# Editing a nanobody against an archaeal LmbE family protein

Let's begin with the surface that the binder covered. The target was an LmbE family protein from an archaeon, possibly just one domain of it. A strand and its adjoining loop ran through the site, with lysine and arginine on one side and a partly hydrophobic helix face on the other.

Here is the target: MNYLFISAHTDDAEFGAGATISRLVEEGNTINVIAFSYCGNKELKDEMRMSCNKLGVNGVILAMNNKVRLFSEVRQGILEVMIGIKKDIDIDTVFTFSKHDIHQDHKVIYEETLRAFKHKTIYGYSFPQNCFSFSSDSFFKVEKKHLDNKIKALQQYKSQRYRLYMSPEFIKSNAIYRGLQAGCKYAECFEVIRQII

And here is the starting nanobody: QVQLQESGGGLVQAGGSLRLSCAASGQTFLIVTVGWFRQAPGKEREFVALINFVEGTTYYADSVQGRFTISRDNAETTVYLQMNSLKPEDTAVYYCAADSAAVDDDPSDYDYWGQGTQVTVSS

Modelled complex:
Amino acid sequence: MNYLFISAHTDDAEFGAGATISRLVEEGNTINVIAFSYCGNKELKDEMRMSCNKLGVNGVILAMNNKVRLFSEVRQGILEVMIGIKKDIDIDTVFTFSKHDIHQDHKVIYEETLRAFKHKTIYGYSFPQNCFSFSSDSFFKVEKKHLDNKIKALQQYKSQRYRLYMSPEFIKSNAIYRGLQAGCKYAECFEVIRQII
Amino acid sequence: QVQLQESGGGLVQAGGSLRLSCAASGQTFLIVTVGWFRQAPGKEREFVALINFVEGTTYYADSVQGRFTISRDNAETTVYLQMNSLKPEDTAVYYCAADSAAVDDDPSDYDYWGQGTQVTVSS
């Protein structure tokens, strides 16, 4: 199956779904990741490519390198990229931001994902720092090896290691917490925005 | 993942025009940036022009600004380089390059390359 994982900036998809991505790749699915901006930071561009490579991602797209801070100013361009991807590959499932994510750029990406990927299954990331409300709707059971791959992928972002949520301790604790909810050792949790089965 | 094929090269007199084409195949949804580079014998590969598919922006080397135009046919994932007012110093092998990131004029940033097409401008 073909999966698209969406980031606003670098690292969002790996943080939200890195263990799920690792599991889906192991199961023989095709995974593509898009980030809309790397803020003109060549180090972040290279780190994202290395991170996604550690997860076995097929294609990595970095759509913008400018210093535009508000995605609302480039909304039509964002939509056109998403429509172009949908036209070129038969996407089955899209992962994007939660409808409850308070980050202004994530809100733009959420809204344009809904417009671009009509009639597709869409899940939303659980970002604790941004989602003070969140519907814990879908759980992807993962194994220790998938979680270890997520940690290794996120460690490629040497320029971002100062962020507290990038720690292996947080990543493991969050997966154990979601595992408890799902009746297993480790899981990642998603909001169901739309499900087509 | 992506394969690029240039066409449209040839021999032209100074002051003439040529249009180069770059046809992409494979996983073409990965293409964000397409650039044209050129290499004359004994010289390093130099930047000519680029187009970003997402932002719609174009950039040109100073040596070709105002004479060359890069454009895109969205329906066929083909990029064109219209070369007007050609000079003998424009003689080179022209390469199409592409990348899945929004990159600039550095050839080391481009992952996918065509085989090149010869442009010869006679005086």
């Amino acid at each position: 199956m073909n999966y698209l994982f969406i980031s606003a900036h670098t690292d969002d998809a790996e943080f939200g779904a890195g263990a799920t991505i690792s599991r889906l790749v192991e199961e023989g699915n095709t995974i593509n990741v898009i980030a809309f901006s790397y803020c003109g930071n060549k180090e972040l561009k290279d780190e994202m490519r290395m991170s996604c490579n550690k997860l076995g991602v097929n294609g990595v797209i970095l759509a913008m390198n400018n210093k535009v801070r508000l995605f609302s100013e480039v909304r039509q361009g964002i939509l056109e990229v998403m429509i172009g991807i949908k036209k070129d590959i038969d996407i089955d499932t899209v992962f994007t931001f939660s409808k409850h994510d308070i980050h202004q750029d994530h809100k733009v990406i959420y809204e344009e994902t809904l417009r671009a990927f009509k009639h597709k299954t869409i899940y939303g990331y659980s970002f604790p720092q941004n989602c003070f409300s969140f519907s814990s709707d879908s759980f992807f059971k993962v194994e220790k090896k998938h979680l270890d791959n997520k940690i290794k992928a996120l460690q490629q972002y040497k320029s971002q290691r100062y962020r507290l949520y990038m720690s292996p301790e947080f990543i493991k604790s969050n997966a154990i917490y979601r595992g408890l909810q799902a009746g297993c050792k480790y899981a990642e949790c998603f909001e169901v925005i739309r499900q087509i089965i | 993942q992506v394969q690029l094929q240039e066409s449209g090269g040839g021999l032209v007199q100074a002051g003439g025009s040529l249009r180069l084409s770059c046809a992409a195949s494979g996983q073409t949804f990965l293409i964000v940036t397409v650039g044209w580079f050129r290499q004359a014998p004994g010289k390093e590969r130099e930047f000519v022009a680029l187009i970003n598919f997402v932002e719609g922006t174009t950039y040109y080397a100073d040596s070709v600004q105002g004479r060359f135009t890069i454009s895109r046919d969205n329906a066929e994932t083909t990029v064109y380089l219209q070369m007007n007012s050609l000079k003998p110093e424009d003689t080179a092998v022209y390469y199409c390059a592409a990348d899945s990131a929004a990159v600039d004029d550095d050839p080391s940033d481009y992952d996918y390359w065509g085989q090149g097409t010869q442009v010869t401008v006679s005086s």

Every structure I describe, and every gain, loss or tie, was a computational estimate rather than a measurement. Numbering runs sequentially along each chain, without an antibody scheme, and all edits were to the binder.

## D109E

We start in CDR3, where D109 formed a salt bridge with the target's K42. With D109E, the binder was predicted to hold the target about as firmly, and the starting design stayed.

The longer glutamate rested against K42 and paired with the target's K45, but also came near its negatively charged D46. Trading one salt bridge for another plausibly left little net change.

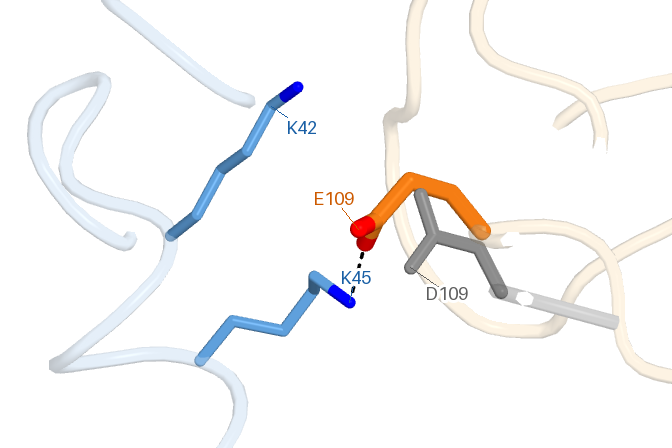
D109E beside the target's K42 and K45, with the old side chain gray, the new one orange and target residues blue. These views use one predicted model apiece and draw its polar contacts as dashes; some don't hold up in repeat predictions, and the text doesn't count them.

## D109N

D109N kept the size of that aspartate but removed the charge that paired with the target's K42. The variant's predicted binding underperformed the best design so far, and it was set aside.

No reliable pose emerged. Taken with the glutamate result, this suggested that negative charge mattered more here than exact length.

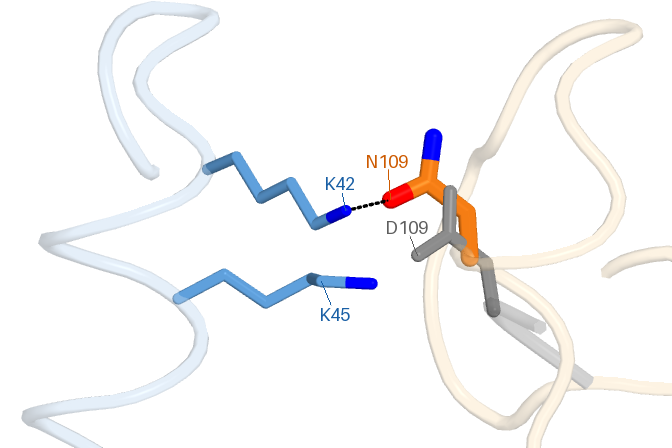
D109N with the target's K42 and K45.

## L30V

Over in CDR1, L30 lay against G59 and I61 on the target's strand. The L30V variant was one to drop, with far worse predicted binding.

The model could not place it with confidence. Valine is also hydrophobic, but it is shorter and branches next to the backbone, so it may have failed to reach the strand.

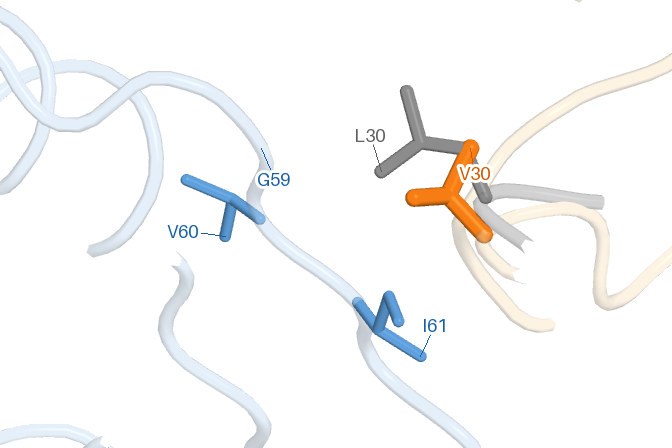
L30V laid onto the earlier design's pose, with the target's G59, V60 and I61.

## A102Y

Back in CDR3, A102 hydrogen-bonded through its backbone to the target's Y38, L62 and N65, and touched M64 and N65. With A102Y, the modelled grip on the target was much weaker, so alanine stayed.

There was no trustworthy pose to inspect. Where the backbone sat so close to the target, a rigid aromatic ring may have been hard to accommodate.

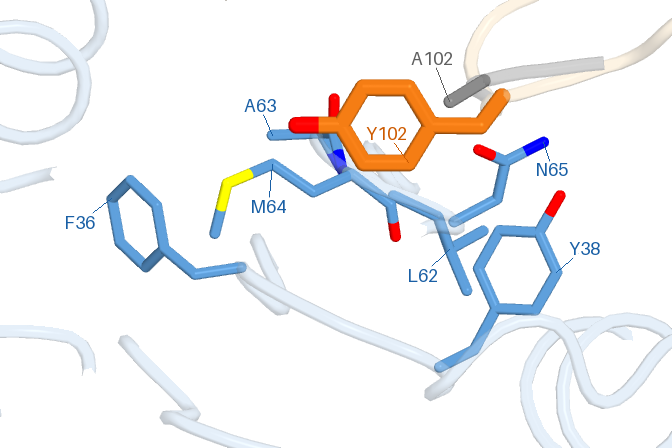
A102Y laid onto the earlier design's pose, near the target's Y38, L62, M64 and N65.

## N52H and V54W

Two CDR2 edits came together, N52H and V54W. N52 only grazed the target's A63, while V54 touched A63 and V81. In predicted binding, the pair outperformed the best design so far, and both were carried forward.

H52 made no consistent contact, but W54 kept both of valine's partners and added the target's G84 and I85. Elsewhere, the binder's D109 settled against K42, while its F29 lost contact with D88 and its A102 stopped resting on N65. Broader coverage of the helix by tryptophan was a plausible explanation, though neither edit was tested alone.

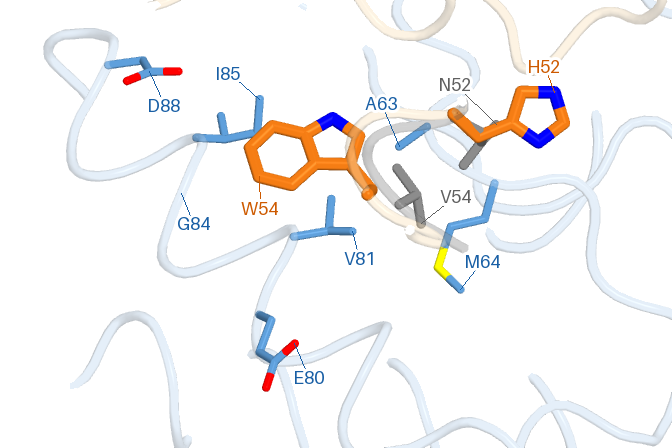
N52H and V54W with the target's A63, V81, G84 and I85.

## V32Y

The binder's V32, in CDR1, sat against the target's A63. V32Y was discarded, because its computed binding was far worse.

It yielded no dependable pose. Valine against alanine suggested a close fit, with little room for a tyrosine ring.

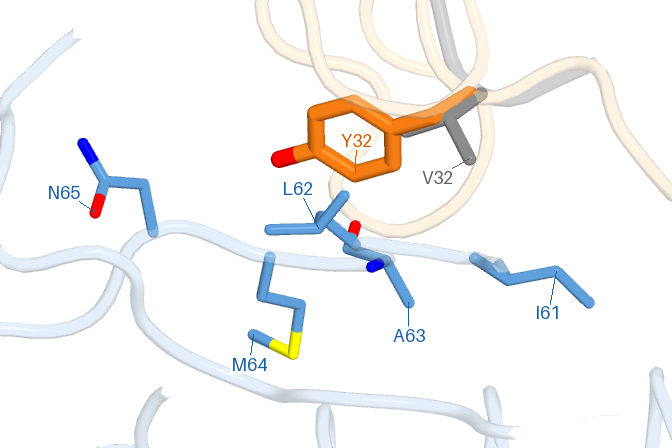
V32Y laid onto the earlier design's pose, facing the target's I61 through N65.

## Q27S

Q27, also in CDR1, just brushed the target's N58. With Q27S, the binder was expected to hold the target less firmly, and glutamine was retained.

Serine made no lasting contact. Losing such a faint touch did not readily explain the decline.

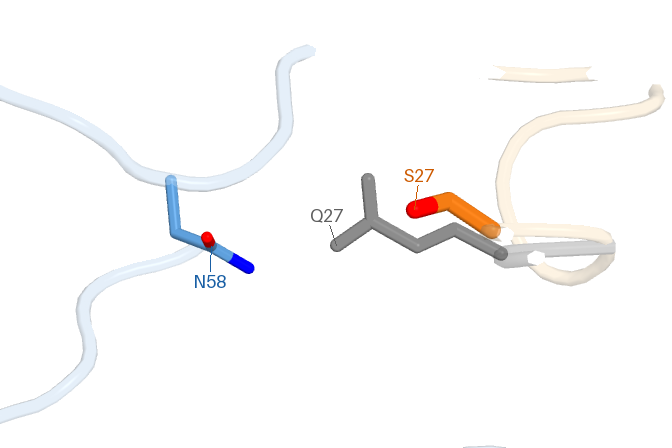
Q27S beside the target's N58.

## F29D

Two positions along, F29 nestled among the target's N32, I61 and I89. The F29D variant fell far below the best design so far in predicted binding and was rejected.

Its placement was uncertain, but the chemistry offered a likely reason. The edit replaced a hydrophobic ring with a small charged group, poorly suited to two isoleucines and potentially repelled by the target's nearby D88.

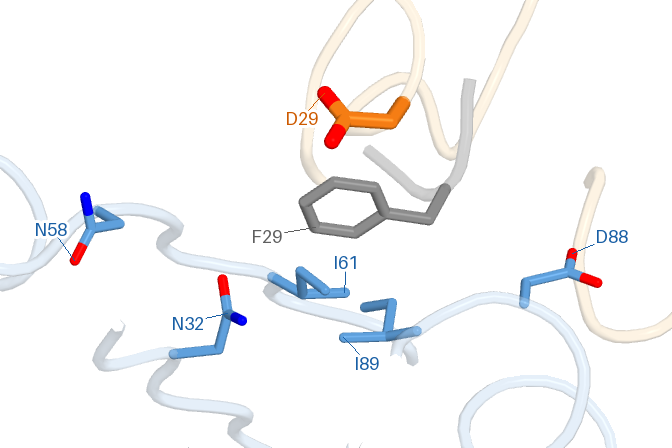
F29D with the target's N32, I61, D88 and I89.

## V32W and D99V

V32W enlarged the binder residue touching the target's A63, while D99V removed a CDR3 aspartate that formed a salt bridge with the target's R49. This variant was dropped, as it was predicted to bind far worse.

No convincing pose was found. Since tyrosine alone had fared so poorly at position 32, tryptophan might have sufficed to cause the loss. We therefore learned little about how much D99 mattered.

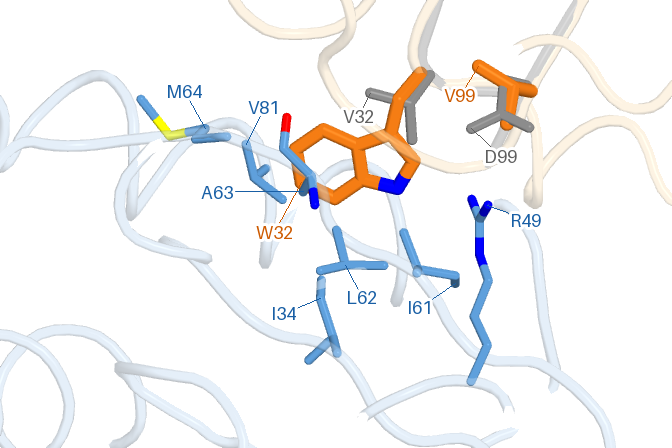
V32W and D99V laid onto the earlier design's pose, with the target's R49, I61 and A63.

## S100K

In CDR3, S100 hydrogen-bonded to the target's R49 and the backbone of V60, and paired backbone to backbone with L62. With S100K, the predicted hold became much weaker, so serine remained.

The model gave no reliable arrangement. Lysine probably asked too much of this spot, removing a compact hydroxyl and bringing a long, positive side chain toward an arginine.

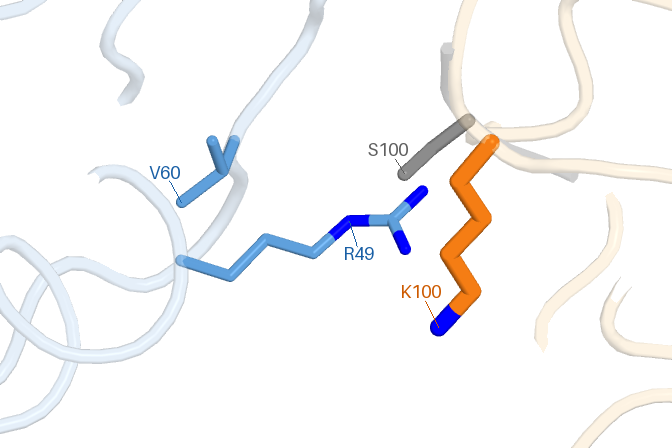
S100K with the target's R49 and V60.

## A102Q

Now recall the binder's A102, which at this stage touched the target's M64 and made backbone hydrogen bonds to Y38 and L62. The A102Q variant outperformed the best design so far in computed binding and took its place.

Glutamine preserved those contacts and added a hydrogen bond to the backbone of the target's N65, while the binder's F29 again touched D88. So size alone had not been tyrosine's problem. A slender, flexible side chain apparently could find a polar partner where a ring did not fit.

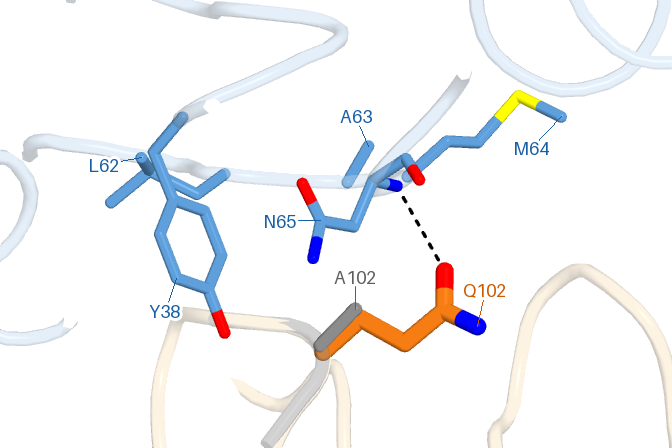
A102Q with the target's Y38, L62, M64 and N65.

## E55L

In CDR2, E55 leaned against the target's M64. The E55L variant was a keeper, with better predicted binding.

Leucine retained M64 and reached G77 and V81 on the target's helix. A nonpolar side chain likely suited those neighbors better than a carboxylate, which is costly to shield from water. Other contacts shifted too: the binder's H52 hydrogen-bonded to the backbone of A63, W54 reached I61, and F29 traded D88 for G59, while L30 lost I61.

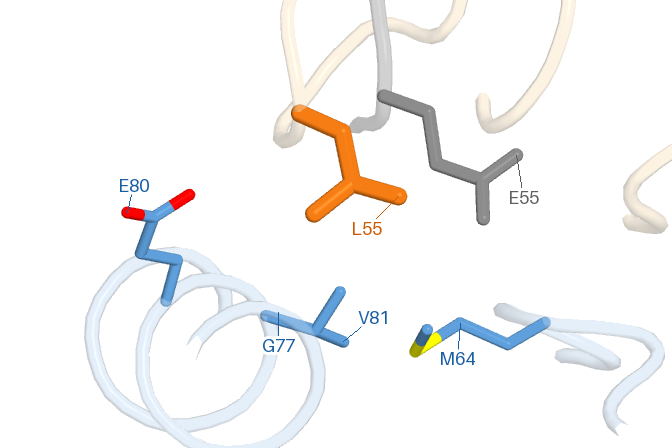
E55L with the target's M64, G77, E80 and V81.

## F53K

The binder's F53, in the same loop, had no consistent target contact. With F53K, the binder was predicted to hold the target more firmly, and this became the best design so far.

Lysine formed a salt bridge with the target's D88. The gain plausibly came from giving an idle position the reach and charge to meet an acid bordering the hydrophobic patch.

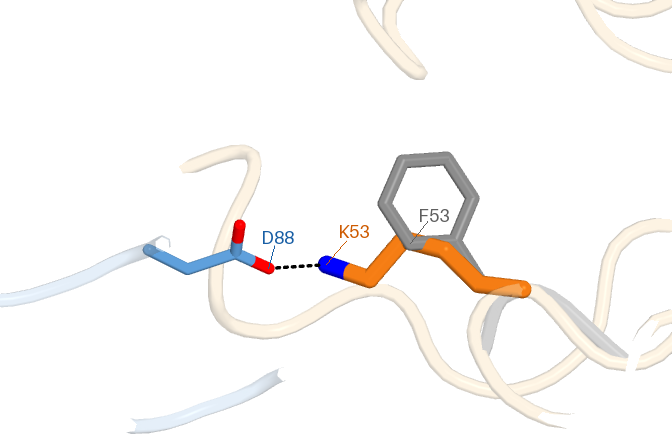
F53K with the target's D88.

## L55G

L55G stripped away the side chain that lay against the target's M64, G77 and V81. In modelled binding, it underperformed the best design so far, so leucine stayed.

Glycine made no steady contact. The binder's H52 and W54 also lost hydrogen bonds, to A63 and D88 respectively, while its F29 shifted from G59 to the target's N32 and its Q27 bonded to N58. Leucine seemed both to cover a hydrophobic surface and to steady its neighbors.

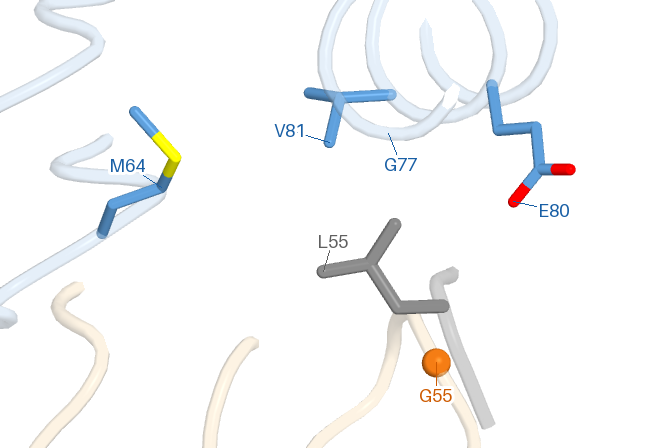
L55G with the target's M64, G77, E80 and V81.

## L30F and L55I

L30F changed the CDR1 leucine touching the target's G59, and L55I changed the CDR2 leucine touching M64, G77 and V81. The pair was one to drop, since predicted binding was worse.

F30 touched the target's I61 instead of G59, while I55 kept leucine's three partners. These contacts did not explain the loss, and neither edit could be blamed separately.

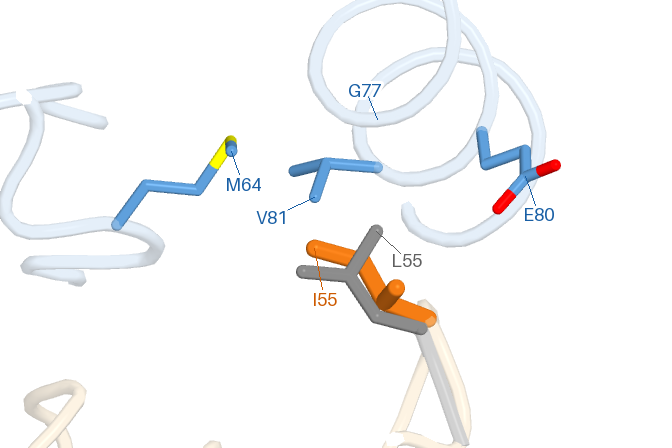
L55I with the target's M64, G77, E80 and V81.

## D111E

In CDR3, D111 formed a salt bridge with the target's R49. With D111E, the computed hold was about as firm, and aspartate was kept.

Glutamate had no steady contact with the target. That bridge therefore appeared dispensable, perhaps because the binder's D99 also paired with R49.

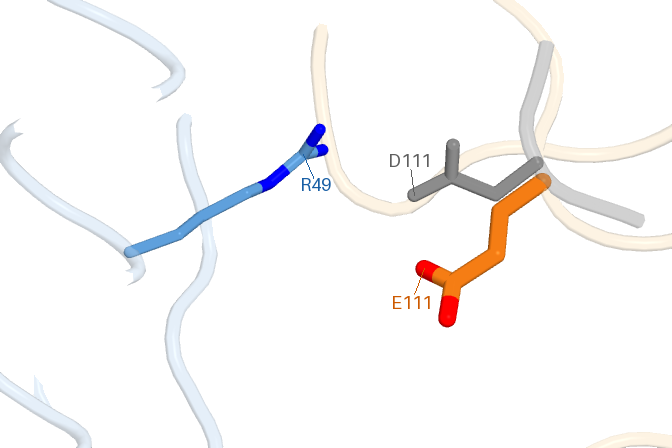
D111E beside the target's R49.

## What this target wanted

The best design overall came from the F53K step and carried N52H, F53K, V54W, E55L and A102Q. It had a confidently modelled interface and was predicted to bind far better than the start.

Here is its sequence: QVQLQESGGGLVQAGGSLRLSCAASGQTFLIVTVGWFRQAPGKEREFVALIHKWLGTTYYADSVQGRFTISRDNAETTVYLQMNSLKPEDTAVYYCAADSAQVDDDPSDYDYWGQGTQVTVSS

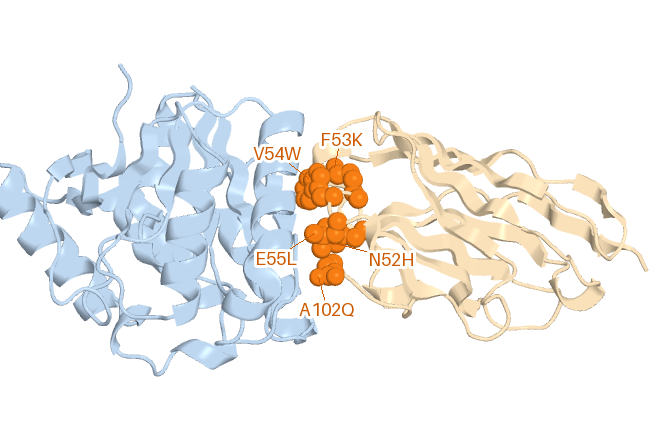
The whole final complex, with the target pale blue, the binder pale orange and side chains that differ from the start as orange spheres.

What should you take home? The predictions favored hydrophobic coverage of the target's strand and helix. In CDR1, that meant F29 against I61 and I89, L30 against G59, and a compact V32 against A63. In CDR2, it meant L55 over M64, G77 and V81, and a broad W54, introduced together with H52, over V81, G84 and I85.

Around that core, they favored matched polar groups. The binder's K53 met the target's D88, and an acid at 109 faced K42 and K45. A small S100 and a flexible Q102 paired with the backbone of the target's L62 while bonding to R49 and N65, respectively. D99 also bridged to R49, though its contribution was never isolated.

The predictions argued against aromatic bulk at binder positions 32 and 102, an acid at 29, lysine at 100, loss of the charge at 109, and shorter side chains at 27, 30 and 55.